Q: The target is the bacterial alkanesulfonate utilization operon LysR-family regulator CbI, or possibly one domain of it: MNFQQLKIIREAARQDYNLTEVANMLYTSQSGVSRHIRELEEELGIEIFIRRGKRLLGMTEPGKALLSIAERILNEAQ

The starting nanobody, numbered sequentially along its chain, is: QVQLQESGGGLVQAGGSLRLSCAASGNTSIIKFEGWYRQAPGKEREFVAAIILGRIKIYADSVKGRFTISRDNAKNTVYLQMNSLKPEDTAVYYCASNKGRYWGQGTQVTVSS

In silico complex, binder last:
């Protein structure tokens, strides 16, 4: 788990789960964003996002709770 | 293959406390997420609390400040300490692991006013 992955989670919530917009906001590729999300979910053993196919629809309840922690961590690092 | 077994449920008066246990057995080295969920009659199952990688603790907003999750690494057991219980906490409590791949059979918690 690293700061870029936490920034991606926070930005996904801000951009209504549009990963192209997340990538634009973070100056990176959509495929890189998608890979970071999958790697984090596998590392933590959770599904952070609700999906239909490849499309993100929202956050799971554990995902929302993790977002609160991610926001705290990112705020402390400023 | 992981097996999960809940215990500690029961009947308690509002304002009271209970401690639930979730004992894990089998190939426990693959466990990354250890969570509690609950389901009241006629409602969808909802997230309560979890420990991630044995250290990161997350809570649903409805239980923050009242419930505490902890882990005994030697026993491969996760505990849910439930304080200041309310009738709204009445549910079957389930422990679950790794993206909901492994579930216990549930333990009933009933909070009477």
């Amino acid at each position: 788990m690293n700061f870029q992955q936490l920034k991606i989670i926070r930005e996904a919530a801000r951009q209504d789960y549009n990963l192209t917009e997340v990538a634009n906001m973070l100056y990176t590729s959509q495929s890189g964003v998608s890979r970071h999300i999958r790697e984090l979910e596998e590392e933590l053993g959770i599904e952070i996002f609700i999906r239909r196919g490849k499309r993100l629809l929202g956050m799971t309840e554990p995902g929302k709770a993790l977002l609160s922690i991610a926001e705290r961590i990112l705020n402390e690092a400023q | 293959q992981v097996q999960l077994q809940e215990s500690g449920g029961g009947l308690v008066q509002a304002g009271g406390s209970l401690r639930l246990s979730c004992a894990a057995s089998g190939n426990t080295s693959i466990i990354k997420f250890e969570g509690w969920y609950r389901q009241a009659p006629g409602k969808e199952r909802e997230f309560v609390a979890a420990i991630i990688l044995g250290r990161i603790k997350i809570y649903a907003d409805s239980v923050k400040g009242r419930f505490t999750i902890s882990r005994d690494n030697a026993k491969n057991t996760v505990y849910l300490q439930m304080n200041s219980l309310k009738p709204e906490d009445t549910a079957v409590y389930y422990c679950a692991s790794n993206k909901g791949r492994y579930w216990g059979q549930g333990t009933q918690v009933t909070v009477s006013s």

A: Every structure and binding outcome here is a computational prediction, and none comes from an assay.

Q: Would a mutant with F33Y, K57E and R101E beat the starting design at binding the target?

A: Probably not; it is predicted to fall far short. In CDR1, Y33 keeps the phenylalanine's packing against target G45, I46 and P62. K57 only grazed target I69, and neither new glutamate makes steady contact. The binder's framework F47 loses its backbone hydrogen bond to target E61. Added negative charge may suit this glutamate-rich site poorly, but the three edits can't be separated.

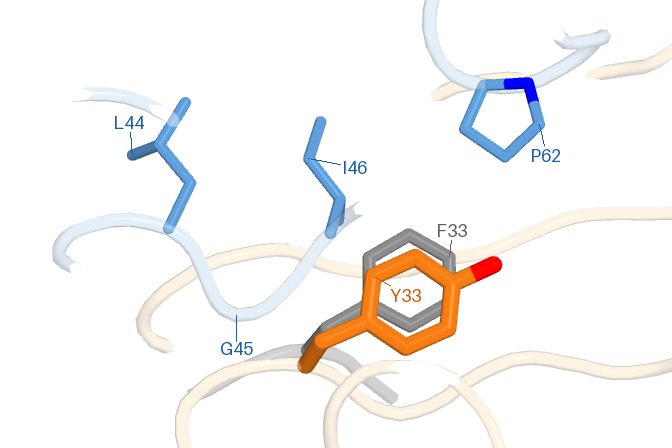
F33Y beside target L44, G45, I46 and P62, with the old side chain gray, the new one orange and the target's residues blue. Dashes in these pictures mark polar contacts in a single prediction; the text follows the consensus of the predictions, so the two can differ.

Q: Do F33M and G54Y together leave binding intact?

A: No, they are predicted to impair it. M33 holds target G45 and I46 but lets go of P62, while CDR2 position 54 makes no steady contact as either residue. The binder also loses K32's packing on target G45 and F47's hydrogen bond to target E61. Either edit could be responsible. The starting design remains the incumbent.

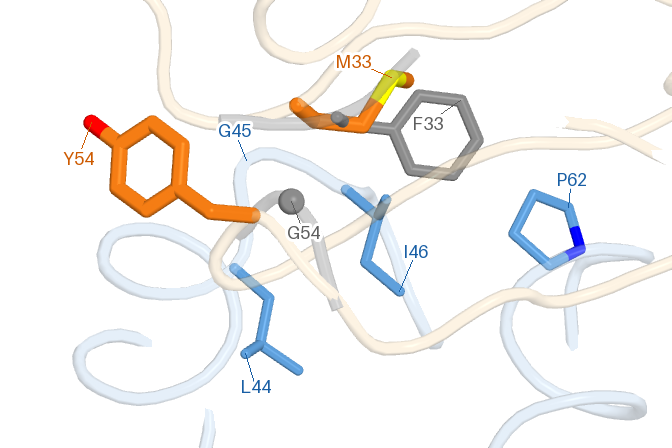
F33M and G54Y with target L44, G45, I46 and P62.

Q: Is the CDR2 combination L53K, I56L and Y59F favourable for binding?

A: Yes, favourable in the prediction, and this mutant becomes the incumbent. L53 lay against target L44, whereas K53 forms a salt bridge with target E43. L56 brushes target L66 as well as the M1 and I69 that isoleucine reached, and position 59 still just skims target A65. Lysine seems a natural fit beside an acidic helix, but the gain belongs to the three edits together.

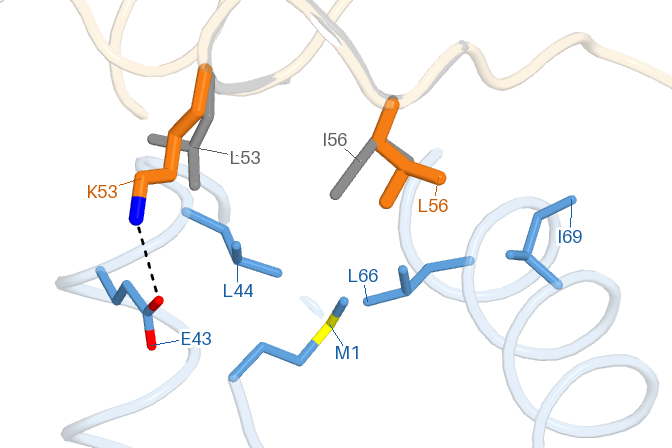
L53K and I56L with target M1, E43, L44, L66 and I69.

Q: Where does G100P belong: stronger binder, weaker binder or no change?

A: Stronger binder, as modelled, so it is carried forward. This CDR3 position has no steady target contact before or after. Binder L56 and I58 gain packing on target I69, while binder K99 gives up its salt bridge to target E42 and its packing on I46 and E47. Proline restricts the backbone and may steady the loop, though that is an inference.

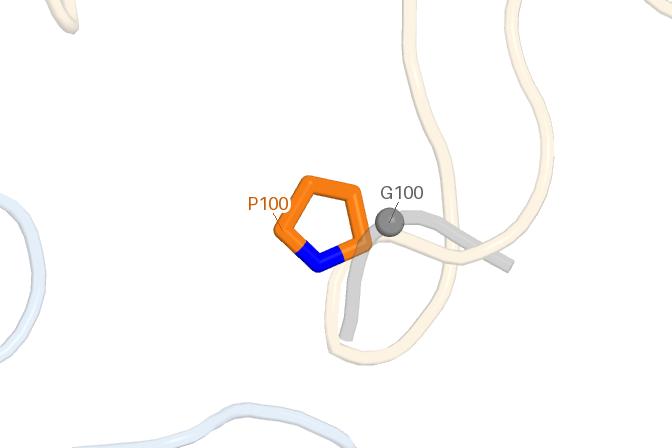
G100P, with no target residue close enough to be drawn.

Q: With I52V, would you call the result a stronger or weaker binder?

A: Weaker, by prediction. Valine in this CDR2 position still rests on target L44, but neighbouring binder K53 stops packing on target E43. Being a carbon shorter, valine may fill the space less well. The incumbent keeps I52.

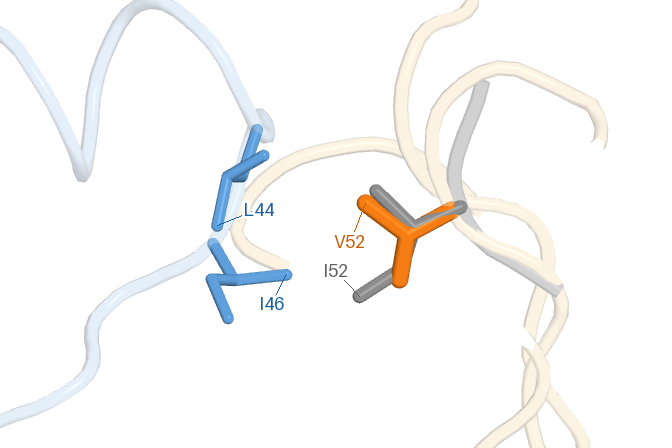
I52V with target L44 and I46.

Q: What happens to binding when the binder carries K53L?

A: It probably stays level. Lysine's packing and salt bridge with target E43 give way to leucine's light touch on E43 and L44. The salt bridge therefore seems to add little, perhaps because water competes for the charges, and it is a doubtful explanation for the earlier triple mutant's gain. K53 stays.

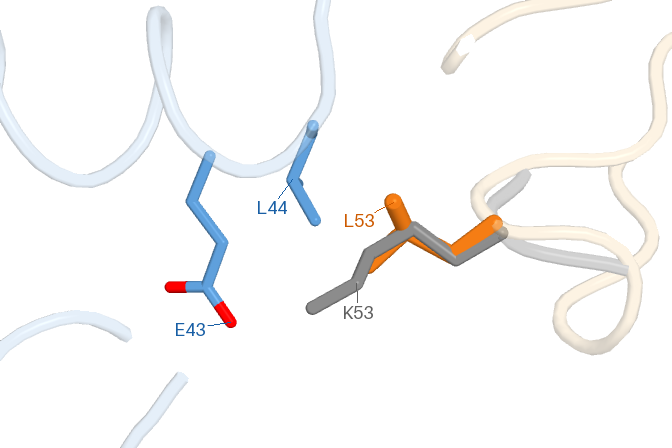
K53L with target E43 and L44.

Q: Would a mutant with F33M and I58L beat the incumbent?

A: Most likely, yes; it is predicted to bind better, and both edits are kept. M33 again holds target G45 and I46 without P62. In CDR2, I58 covered target P62, A65 and I69, whereas L58 settles on A65 and L66. Binder I52 also picks up target I46. Leucine's shape may suit that hydrophobic helix face. F33M has now appeared in a loss and a gain, so its own contribution is unclear.

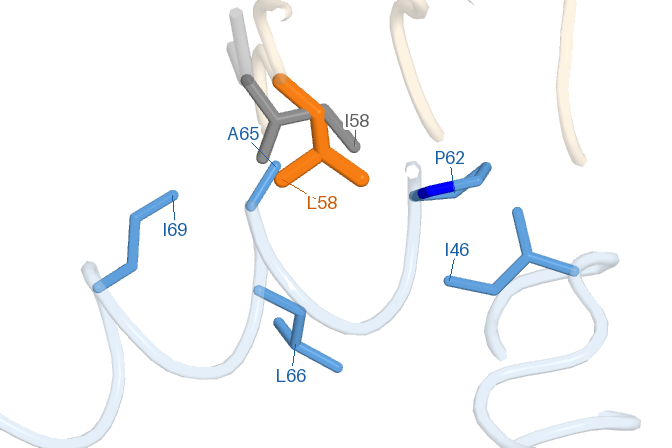
I58L with target I46, P62, A65, L66 and I69.

Q: Do K32D, L58Y and N98F leave binding intact?

A: No, predicted binding is far worse, and the mutant can't be placed reliably enough to read new contacts. In the incumbent, K32 of CDR1 forms a salt bridge and a hydrogen bond with target E42, L58 sits on target A65 and L66, and N98 of CDR3 grazes target G45. Aspartate could repel E42, and the aromatic rings could crowd the interface, but no single edit can be blamed.

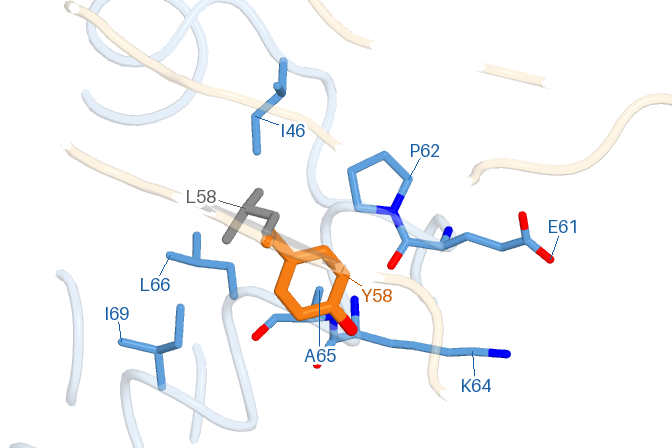
L58Y, with the mutant laid onto the earlier design's pose, beside target I46, E61, P62, K64, A65, L66 and I69.

Q: Is the pair L56F and L58I a favourable change?

A: No, it is predicted to be unfavourable. F56 packs on target L66 and I69, which leucine only brushed, while I58 keeps target A65 but trades L66 for P62. The closer contact at 56 yields no net gain. This fits a preference for leucine at 58, although the phenylalanine could also be at fault.

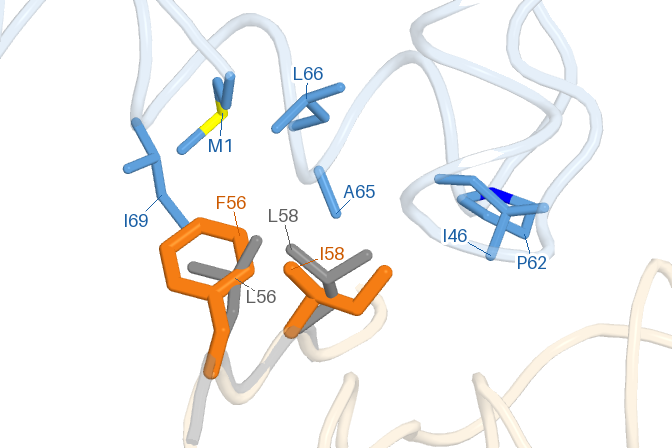
L58I and L56F with target M1, I46, P62, A65, L66 and I69.

Q: Is a mutant with L56F, K57T and L58P a stronger binder, a weaker one or no change?

A: A much weaker binder, in the model. F56 now lies against target M1 and I69, T57 loses lysine's faint contact with I69, and P58 retains only target A65. Binder K53 moves from target E43 to L44. None of the three edited residues holds L66, and proline may also distort the binder's backbone here.

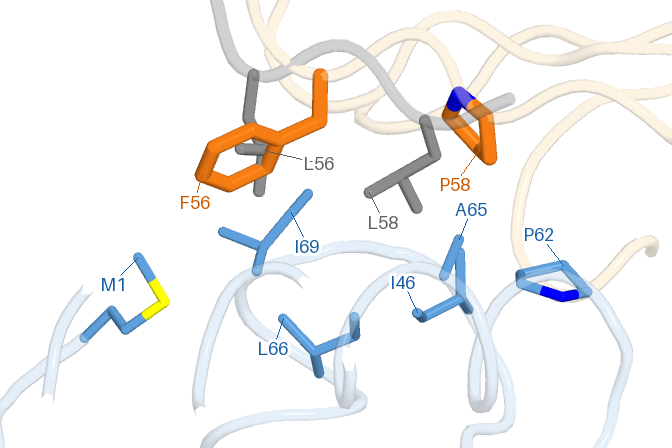
L58P and L56F with target M1, I46, P62, A65, L66 and I69.

Q: Would I52V, L58I and K99H make a stronger or weaker binder?

A: Far weaker, as computed. V52 keeps target L44 but loses I46, and I58 again swaps target L66 for P62. H99 preserves lysine's backbone hydrogen bond to target G45 and adds hydrogen bonds to target E42 and E47. Those extra bonds don't rescue the mutant. Since I52V was unfavourable alone, poorer hydrophobic packing is a plausible cause, and histidine's own effect is unknown.

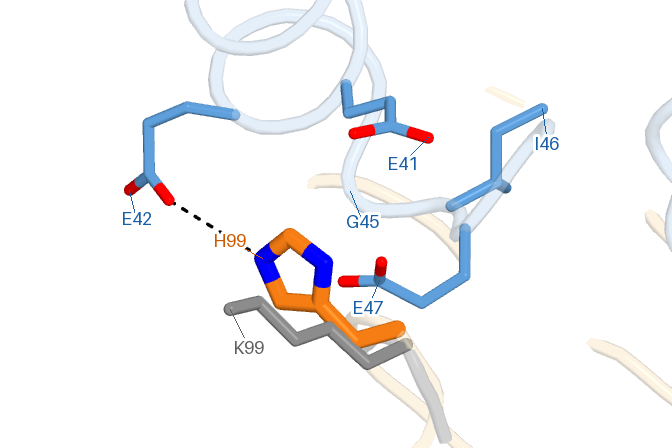
K99H with target E41, E42, G45, I46 and E47.

Q: What happens to binding with I52L and L56M?

A: It probably stays level. L52 covers target L44 and I46 just as isoleucine does, and M56 packs on target M1 and I69 where leucine skimmed L66 and I69. Both positions seem to tolerate a hydrophobic residue of similar size, unless the two effects cancel. The incumbent is unchanged.

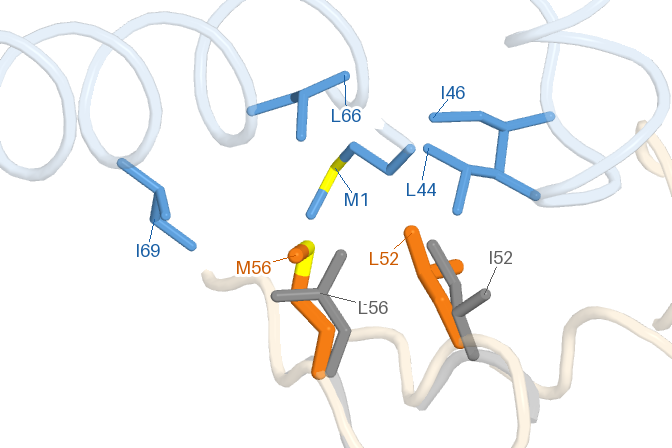
I52L and L56M with target M1, L44, I46, L66 and I69.

Q: Would the L58M mutant beat the incumbent?

A: Probably not; its predicted binding is weaker. Methionine keeps target A65 and L66 and also reaches I46 and P62, so the contacts alone don't explain the loss. A flexible chain may cost more to hold in place than leucine does. This edit comes alone, making it the clearest evidence for L58.

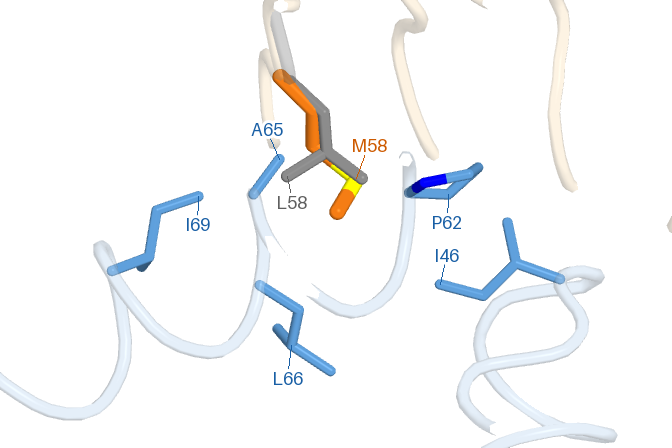
L58M with target I46, P62, A65, L66 and I69.

Q: Does F59M leave binding intact?

A: Yes, predicted binding is essentially untouched. Either side chain only grazes target A65, which suggests the ring contributes little at this edge of the interface. The incumbent keeps F59.

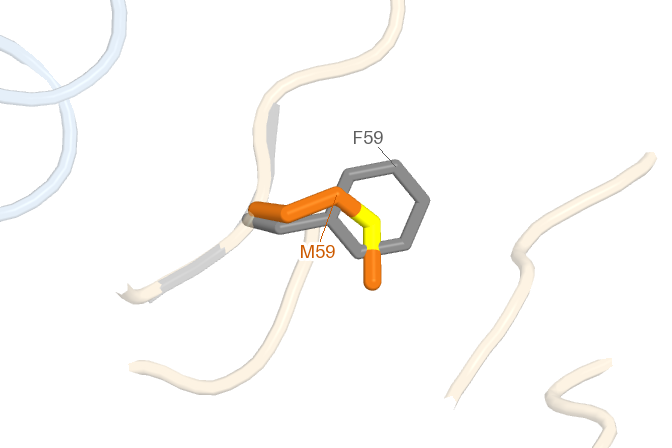
F59M, with no target residue near enough to be shown.

Q: Is K32Y favourable for binding?

A: No, unfavourable in the prediction. Tyrosine keeps the hydrogen bond to target E42's backbone and the packing on G45, and adds L44, but it cannot form the salt bridge. Binder I52 loses target I46, and binder K99 loses its backbone bond to target G45. New salt bridges from binder K99 and R101 to target E47 don't compensate. Lysine's charge and slender shape probably both help here.

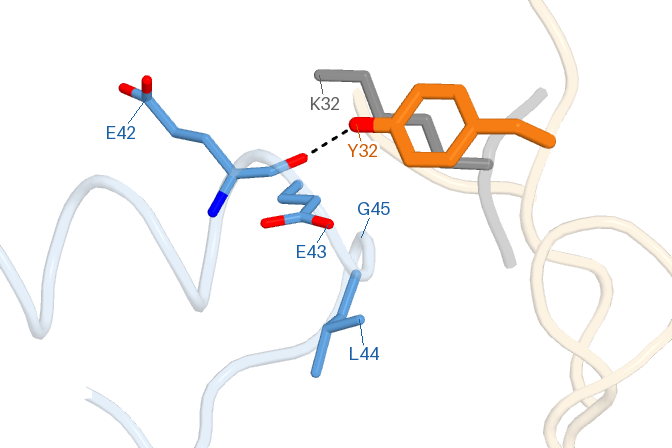
K32Y with target E42, E43, L44 and G45.

Q: How would you sort K53Y with L56E: stronger, weaker or no change?

A: Much weaker, as predicted. Y53 hydrogen-bonds to target E43, where lysine packed, and E56 packs on target I69 and forms a salt bridge with R72. The binder shifts on the target, however, and its K32 loses its hold on E42 and G45. The new polar pairings may draw it away from a better position, though neither edit is isolated.

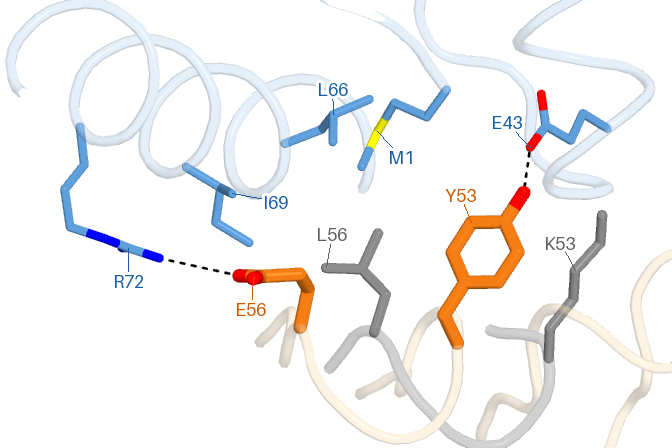
L56E and K53Y with target M1, E43, L66, I69 and R72.

Q: Which design is best overall?

A: The incumbent carrying F33M, L53K, I56L, I58L, Y59F and G100P. It is predicted to bind far better than the start, with a confidently modelled interface.

Its sequence is: QVQLQESGGGLVQAGGSLRLSCAASGNTSIIKMEGWYRQAPGKEREFVAAIIKGRLKLFADSVKGRFTISRDNAKNTVYLQMNSLKPEDTAVYYCASNKPRYWGQGTQVTVSS

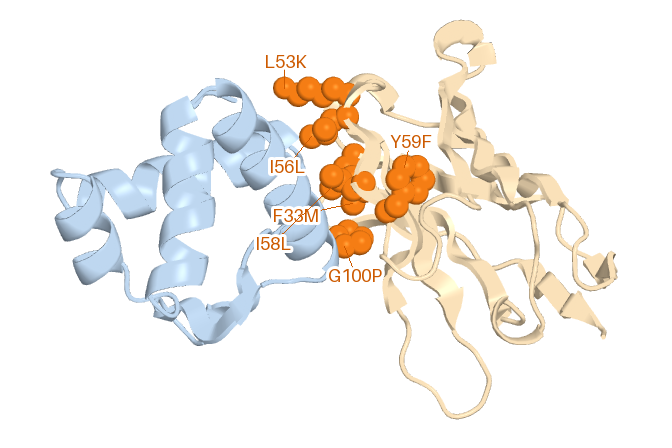
The whole final complex, with the target pale blue, the binder pale orange and the side chains that differ from the start as orange spheres.

Q: What does this target want from a binder?

A: The predictions favour a hydrophobic core bordered by a few polar anchors. Binder position 58 prefers leucine against target A65 and L66. Position 52 suits isoleucine, and probably leucine, over target L44 and I46, while M33 covers G45 and I46. Lysine at 32 pairs with target E42. The backbones of binder K99 and F47 hydrogen-bond to target G45 and E61, and proline at 100 helps without steady contact. Positions 53 and 59 are more forgiving, and 56 appears to accept leucine or methionine.

The predictions argue against valine at 52, methionine at 58 and tyrosine at 32. Every mutant that adds an acidic residue fares far worse, though always alongside other edits. Extra hydrogen bonds or salt bridges are a poor trade when they come at the expense of the core packing or the lysine at 32.